# Mutating an antibody Fv against glutathione peroxidase

The target is glutathione peroxidase from Betaproteobacteria, possibly a single domain of it: MTDAIARPELPDHLSIDPSSKFFVAAVFEHDIGIRFNGKDRNDVEEYSVSEGWVKVPAGKTLDRKGRPLLIKLKGTVEAYYR

The starting Fv, with heavy (HC) and light (LC) chains each numbered sequentially: VH: QVQLVQSGAEVKKPGASVKVSCKAFGYNFTKHFLHWVRQAPGQGLEWVGWINPESGNTNYAQKFQGRVTMTRDTSISTAYMELSRLRSDDTAVYYCARQQNFPGRLTIWGQGTMVTVSS VL: DIQMTQSPSSVSASVGDRVTIACRASESISFRLNWYQQRPGKAPQLLIYAAKYLRSGVPSRFSGSGSGTDFTLTINSLQPEDFATYYCQQYFRYSVTFGGGTKLEIK

In silico complex, binder last:
Amino acid sequence: MTDAIARPELPDHLSIDPSSKFFVAAVFEHDIGIRFNGKDRNDVEEYSVSEGWVKVPAGKTLDRKGRPLLIKLKGTVEAYYR
Amino acid sequence: QVQLVQSGAEVKKPGASVKVSCKAFGYNFTKHFLHWVRQAPGQGLEWVGWINPESGNTNYAQKFQGRVTMTRDTSISTAYMELSRLRSDDTAVYYCARQQNFPGRLTIWGQGTMVTVSS
Amino acid sequence: DIQMTQSPSSVSASVGDRVTIACRASESISFRLNWYQQRPGKAPQLLIYAAKYLRSGVPSRFSGSGSGTDFTLTINSLQPEDFATYYCQQYFRYSVTFGGGTKLEIK
Repeated sequence: MTDAIARPELPDHLSIDPSSKFFVAAVFEHDIGIRFNGKDRNDVEEYSVSEGWVKVPAGKTLDRKGRPLLIKLKGTVEAYYR
Repeated sequence: QVQLVQSGAEVKKPGASVKVSCKAFGYNFTKHFLHWVRQAPGQGLEWVGWINPESGNTNYAQKFQGRVTMTRDTSISTAYMELSRLRSDDTAVYYCARQQNFPGRLTIWGQGTMVTVSS
Repeated sequence: DIQMTQSPSSVSASVGDRVTIACRASESISFRLNWYQQRPGKAPQLLIYAAKYLRSGVPSRFSGSGSGTDFTLTINSLQPEDFATYYCQQYFRYSVTFGGGTKLEIK
């Protein structure tokens, strides 16, 4: 069965990290777009529409525990189904 | 139906270049990164790089830096991968694959293009 | 570059068996691991994303586990259509690395 007609409402705050309280598995089965300052991005790992930010990898930078460093970019965020 | 259709098989001599095409159907071509992945006969998958079709920005695996060029023509929803200075160990099937949503998920794959490099 | 090491390189098993495939990253990738199935002569297909989440349409006999550097794909009650090669794949810092693959042969 497809779930195209039962698409969940896109949350204001979404993370791809399964350990995050903002992880919503059901939305990831759909074709979602993330627009930041009017341009689509394909590198977003977390967003908040109301707070106006996205988190993306900071290139090769790691935190002190060797994990990828995410940087927060402030701006206009839109999340939508394609 | 979302689909990626690639150009046909190529036979090349060492030192030549090859350009493989990947035409997208059934979705907005500029909204998804497109990746190129190759597979030599009997071997595993090897990532070549990605292109952002909207901007034309690319990121290549270090192994291919300087020999690969990824481009696209948004008017015909087609991506290209050109590999120059071919060697016999470039013989492989070359796949294009569409990234879905967030990073790393390659959910739609082309049928593959066999490139054979032989003397 | 992050190296992905898969083991075993091949395994022979019977229909109904439980098969486990391991994947190790050279540094922590947290949850950023996907599993692909490639049947002979076909393009790879995504099975599992974010280490443990099944793509829609993937049978529940497939499961993924792990975090950090050590990851596992398990197939419970192996079926004839599961004859394929399986690849782990990381996405970290804008680049992609695949494991070397595990060829599953059905007796």

Every structure and binding outcome described here is predicted by computation rather than measured.

## 1. HC F102L

HC F102L moves predicted binding upward from the starting design. In CDR-H3, the phenylalanine rests against target I16, F28, I32 and I34. Leucine keeps the first three, and neighbouring HC N101 gains a backbone hydrogen bond to target D31. The smaller side chain may let the loop settle while still covering this hydrophobic patch. This variant becomes the running best.

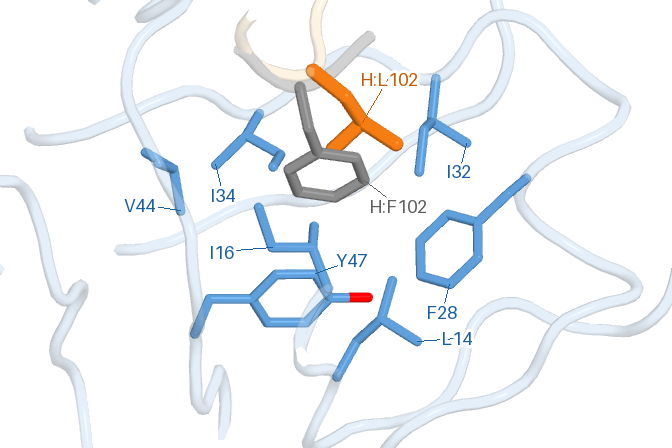
HC F102L, with the old side chain gray, the new one orange, and target residues including I16, F28 and I32 blue. The close-ups each come from a single predicted structure, whose polar contacts are dashed; only those that persist from model to model count as bonds in the text.

## 2. LC F31Y and LC Y94S

This variant sharply reduces predicted binding relative to the running best. LC Y31 keeps the CDR-L1 contacts with target I16, D17 and P18 and adds a hydrogen bond to E45. In CDR-L3, serine gives up tyrosine's hydrogen bond to target D43 and its packing against D43, P57 and G59. Heavy-chain hydrogen bonds to target N42 and R82 also disappear. Either mutation could be responsible, and neither is kept.

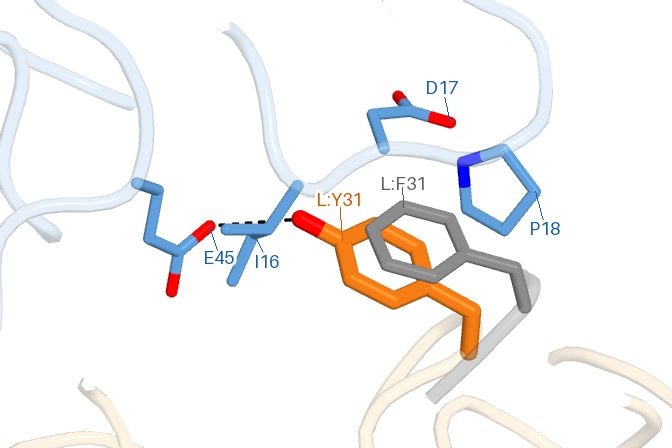
LC F31Y beside target I16, D17, P18 and E45.

## 3. HC K31D and LC Y94S

The pair is a large predicted regression from the running best. Reversing the charge in CDR-H1 trades a salt bridge with target D40 for bridges with R35 and R82, leaving the aspartate near D40's like charge. LC S94 hydrogen-bonds to target N42 but again loses the ring's packing. That loss is a plausible cause, though it is not isolated.

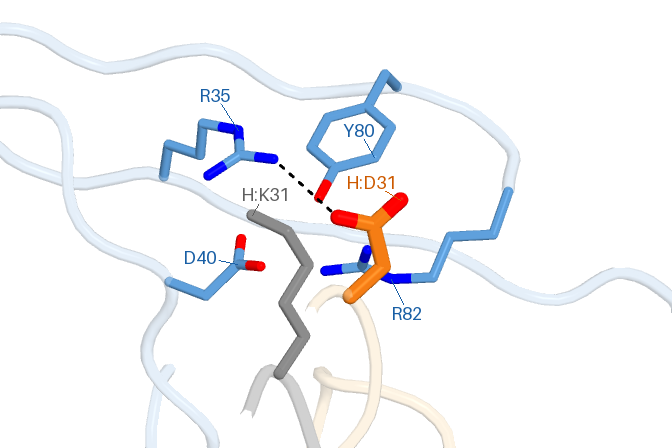
HC K31D among target R35, D40 and R82.

## 4. LC F31Y

With LC F31Y alone, the modelled bond with the target is far weaker than in the running best. The ring keeps its packing and the hydroxyl again reaches target E45, while HC F33 loses its backbone hydrogen bond to target N42. The hydroxyl may compete with LC R32, which pairs with E45 in this pose, but the contacts do not fully explain so large a drop.

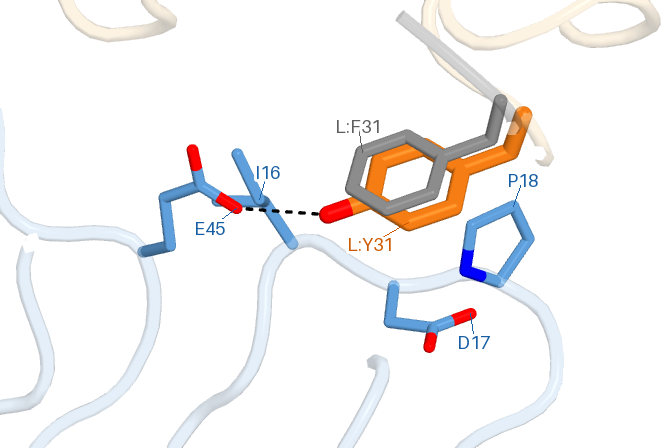
LC F31Y with target I16, D17, P18 and E45.

## 5. HC E54K and HC N101R

The complex bearing these mutations is predicted to be looser than with the running best. HC E54, in CDR-H2, only grazes target K39 and D40, and lysine finds no lasting partner. HC R101 forms a salt bridge with target D31 and reaches Y80 and R82, but loses asparagine's hydrogen bond to the target I32 backbone. HC R98 also loses its bridge to target D31, so the new arginine may simply displace an existing partner.

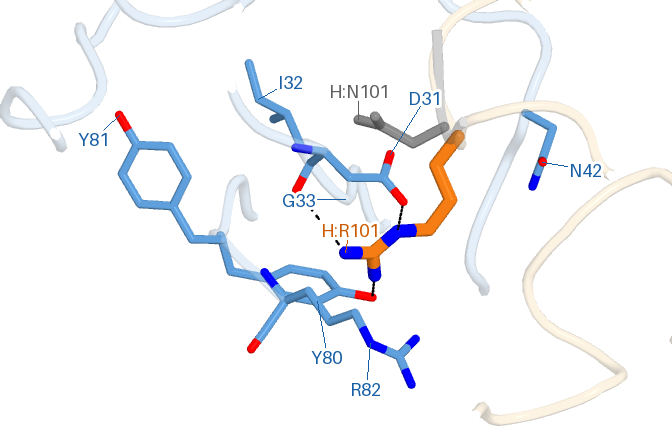
HC N101R near target D31, I32, Y80 and R82.

## 6. HC F33S and LC F92T

These mutations send predicted binding downward. In CDR-H1, serine replaces phenylalanine's packing and backbone hydrogen bond at target N42 with a side-chain hydrogen bond, and HC K31 loses its own bond to N42. LC position 92 has no steady contact before or after, which suggests that losing the HC ring matters more.

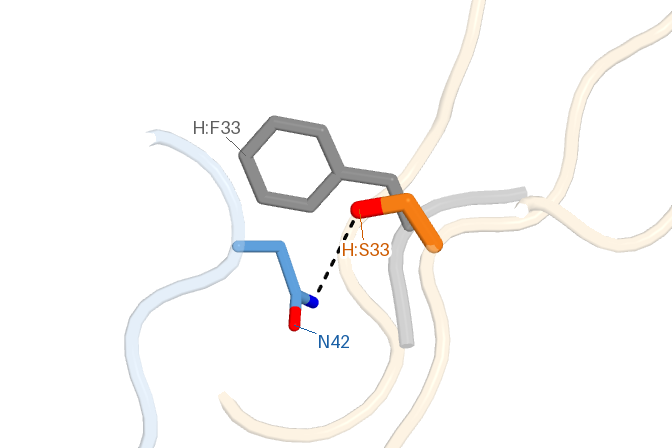
HC F33S next to target N42.

## 7. HC P103Y and LC Y94M

Relative to the running best, this variant greatly reduces computed binding. In CDR-H3, HC Y103 hydrogen-bonds to the target I16 backbone and reaches F28, but abandons proline's contacts with D43 and V44. LC M94 lies against target N42 and D43, losing the hydrogen bond to D43 and the packing with P57 and G59. Both proline's rigidity and tyrosine's polar-tipped ring may be missed.

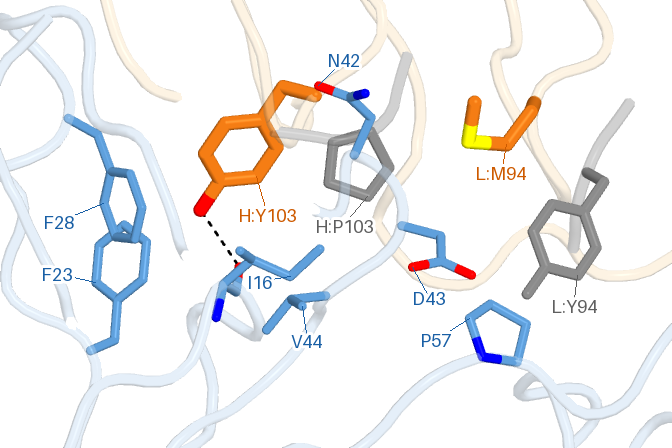
HC P103Y and LC Y94M with target I16, F28, N42 and D43.

## 8. HC P103I and LC R32S

Together these are a large computed step back from the running best. Isoleucine likewise exchanges target D43 and V44 for F28, while serine in CDR-L1 loses arginine's salt bridge to target E45. Heavy-chain hydrogen bonds to target N42 and R82 go too. An altered loop shape, the missing charge pair or both could account for the drop.

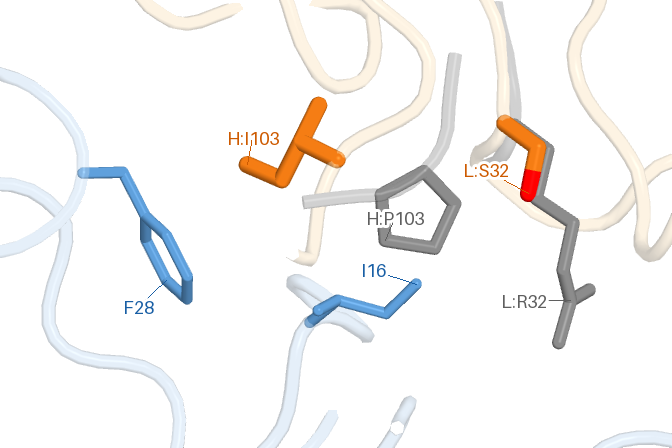
HC P103I and LC R32S near target I16 and F28, with the old binder laid onto the new pose.

## 9. HC R98K and HC R105Q

In this variant, binding is expected to be weaker than in the running best. HC K98 preserves the salt bridge to target D31, but HC Q105 loses arginine's hydrogen bond to the target F28 backbone. Other CDR-H3 residues gain bonds to target F28 and H30, apparently too little to offset this and the loss of CDR-H1 bonds to N42 and R82.

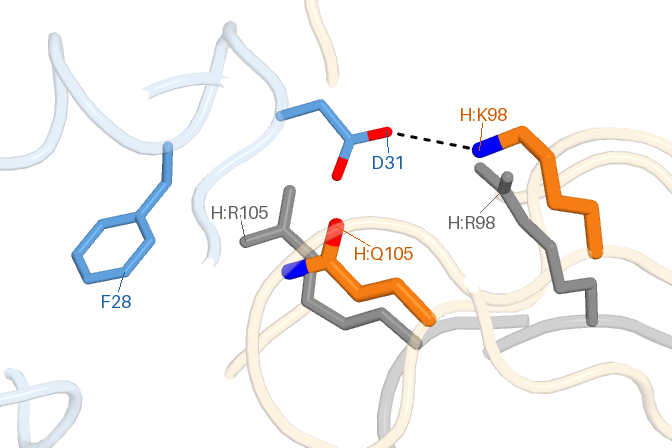
HC R98K and HC R105Q with target F28 and D31.

## 10. HC K31D and HC Q100H

The modelled complex with this pair is tighter than with the running best. HC D31 trades lysine's salt bridge to target D40 for one to R82, despite remaining near D40. Where HC Q100 only brushed the target, histidine rests against F28 and H30 and hydrogen-bonds to their backbones.

The pose shifts: HC T30 and N52 take over hydrogen bonding to target N42 from HC F33 and Q99, and HC T58 reaches target K60. Histidine may help by combining a flat ring with polar atoms, but neither mutation can be credited alone. Both join HC F102L in the running best.

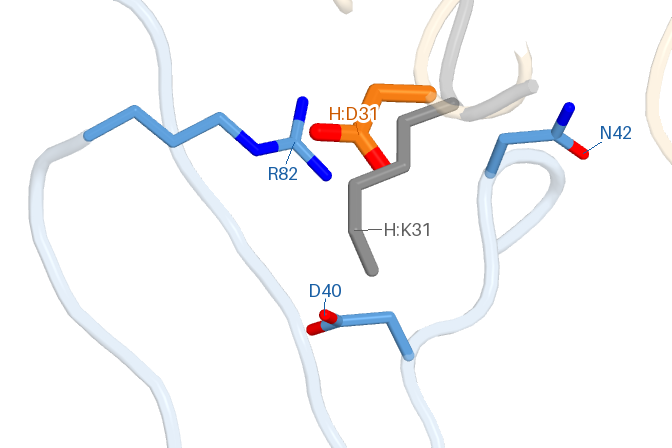
HC K31D near target D40, N42 and R82, with the old binder laid onto the new pose.

## 11. LC R32Y

LC R32Y drives predicted binding steeply downward. In the current pose, arginine forms a salt bridge with target D17, whereas tyrosine packs against and hydrogen-bonds to E45. The binder moves, undoing the recently gained bonds to target N42 and K60. That rearrangement may cost more than the new contact provides.

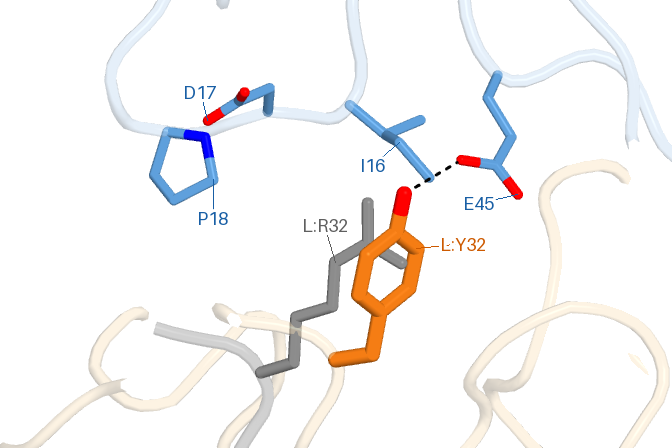
LC R32Y beside target D17, P18 and E45.

## 12. HC Q99K and LC Y53N

The predicted effect of this variant is to reduce binding. HC Q99 has no steady partner, and lysine merely skims target N42. In CDR-L2, asparagine keeps tyrosine's contact with target F23 but loses A25, probably because it is too small to span both. The pose shifts, and HC T30, N52 and T58 again lose their hydrogen bonds.

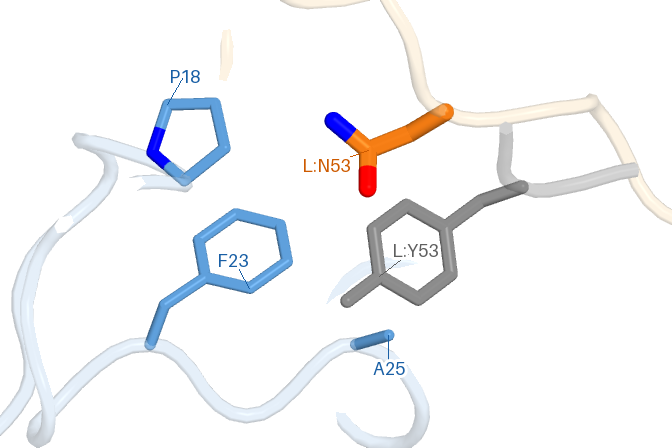
LC Y53N with target P18, F23 and A25.

## 13. HC S55N and LC Y53N

This pair marks a large regression in modelled binding. HC position 55, in CDR-H2, makes no lasting contact as either residue. LC N53 again loses target A25, and a shifted pose sheds the same heavy-chain bonds. The shared LC mutation is the likelier cause, though the contacts do not explain why this drop exceeds the previous one.

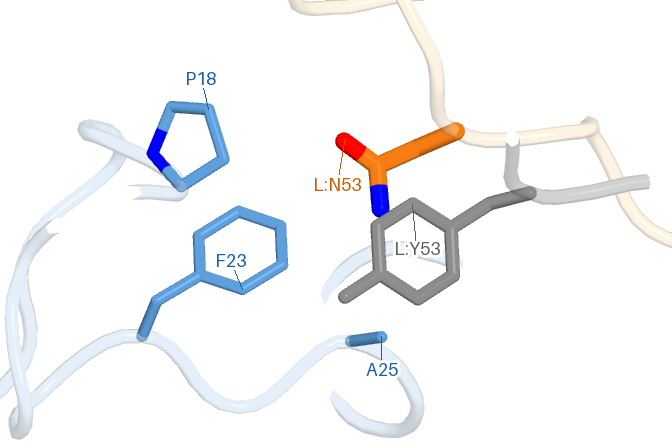
LC Y53N beside target P18, F23 and A25.

## 14. LC F31Y and LC R32Y

With both tyrosines, the predicted bond with the target is stronger than in the running best. LC Y31 keeps phenylalanine's packing against target P18 and S19. LC Y32 replaces the salt bridge to target D17 with hydrogen bonds to D17 and R67, and packs against both and P18. The LC F92 backbone also gains a bond to target R67.

Each mutation fared far worse alone, although LC F31Y was tried in the earlier pose. In those variants the new hydroxyl bonded to target E45, and here neither does. The neighbouring rings may steer each other into a more favorable arrangement. Both are carried forward.

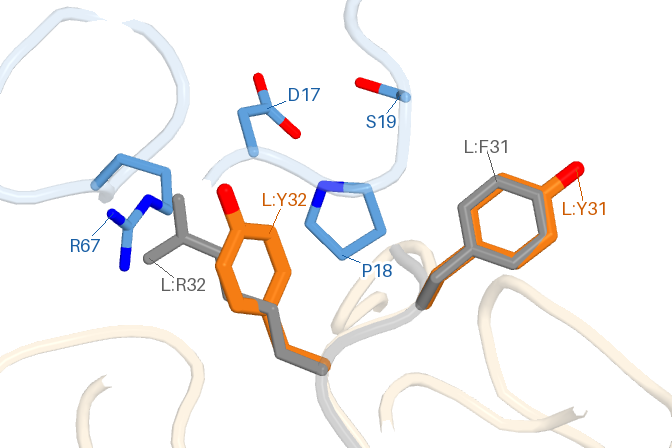
LC F31Y and LC R32Y among target D17, P18, S19 and R67.

## 15. LC Y53N

The complex bearing LC Y53N alone is predicted to be far looser than with the running best. No reliable pose emerges, so the asparagine's contacts are unknown. Alongside the earlier variants containing it, this suggests that tyrosine's coverage of target F23 and A25 helps seat the light chain. The mutation is dropped.

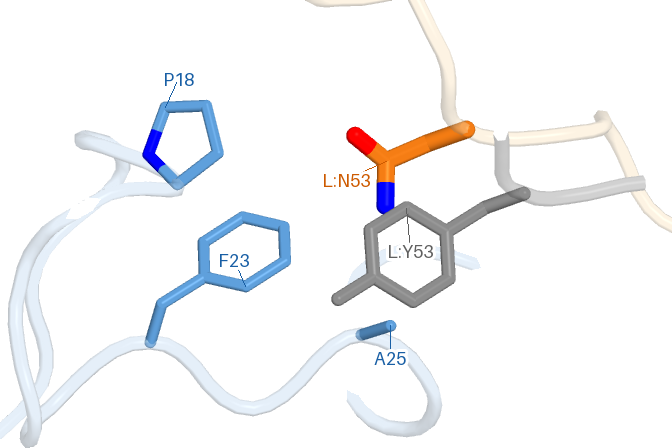
LC Y53N and target P18, F23 and A25.

## What this target wants from a binder

The overall best is variant 14, which carries HC K31D, Q100H and F102L with LC F31Y and R32Y. Its interface is confidently modelled, and its predicted binding is far better than the start's.

Its sequence: VH: QVQLVQSGAEVKKPGASVKVSCKAFGYNFTDHFLHWVRQAPGQGLEWVGWINPESGNTNYAQKFQGRVTMTRDTSISTAYMELSRLRSDDTAVYYCARQHNLPGRLTIWGQGTMVTVSS VL: DIQMTQSPSSVSASVGDRVTIACRASESISYYLNWYQQRPGKAPQLLIYAAKYLRSGVPSRFSGSGSGTDFTLTINSLQPEDFATYYCQQYFRYSVTFGGGTKLEIK

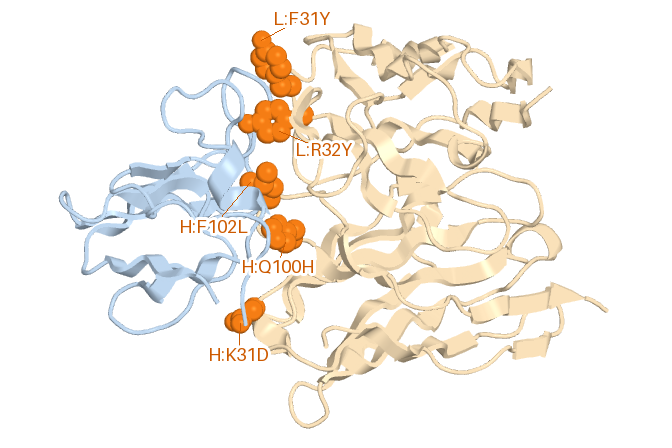
The final complex, with the target pale blue, the binder pale orange, and side chains that differ from the start as orange spheres.

In CDR-H3, the predictions favor a compact hydrophobic residue at HC 102 against target I16, F23 and F28, with proline beside it. Around these, HC H100, N101 and R105 supply hydrogen bonds to the target backbone. HC F33 provides a ring against target N42, which HC T30 and N52 hold by hydrogen bonds. Aspartate at HC 31 pairs with target R82, though it is favored only in company with HC H100.

On the light chain, they favor tyrosines: LC 31 and 32 together across target D17, P18, S19 and R67, LC 53 over target F23 and A25, and probably LC 94 against the target loop around K60 and L62.

They disfavor asparagine at LC 53 and the lone CDR-L1 tyrosines that bond to target E45. On the less direct evidence of paired mutations, they also discourage shrinking HC F33, replacing HC P103, HC R105 or LC Y94, and placing arginine at HC 101. A new local bond is a poor guide to predicted binding when established contacts elsewhere are lost with it.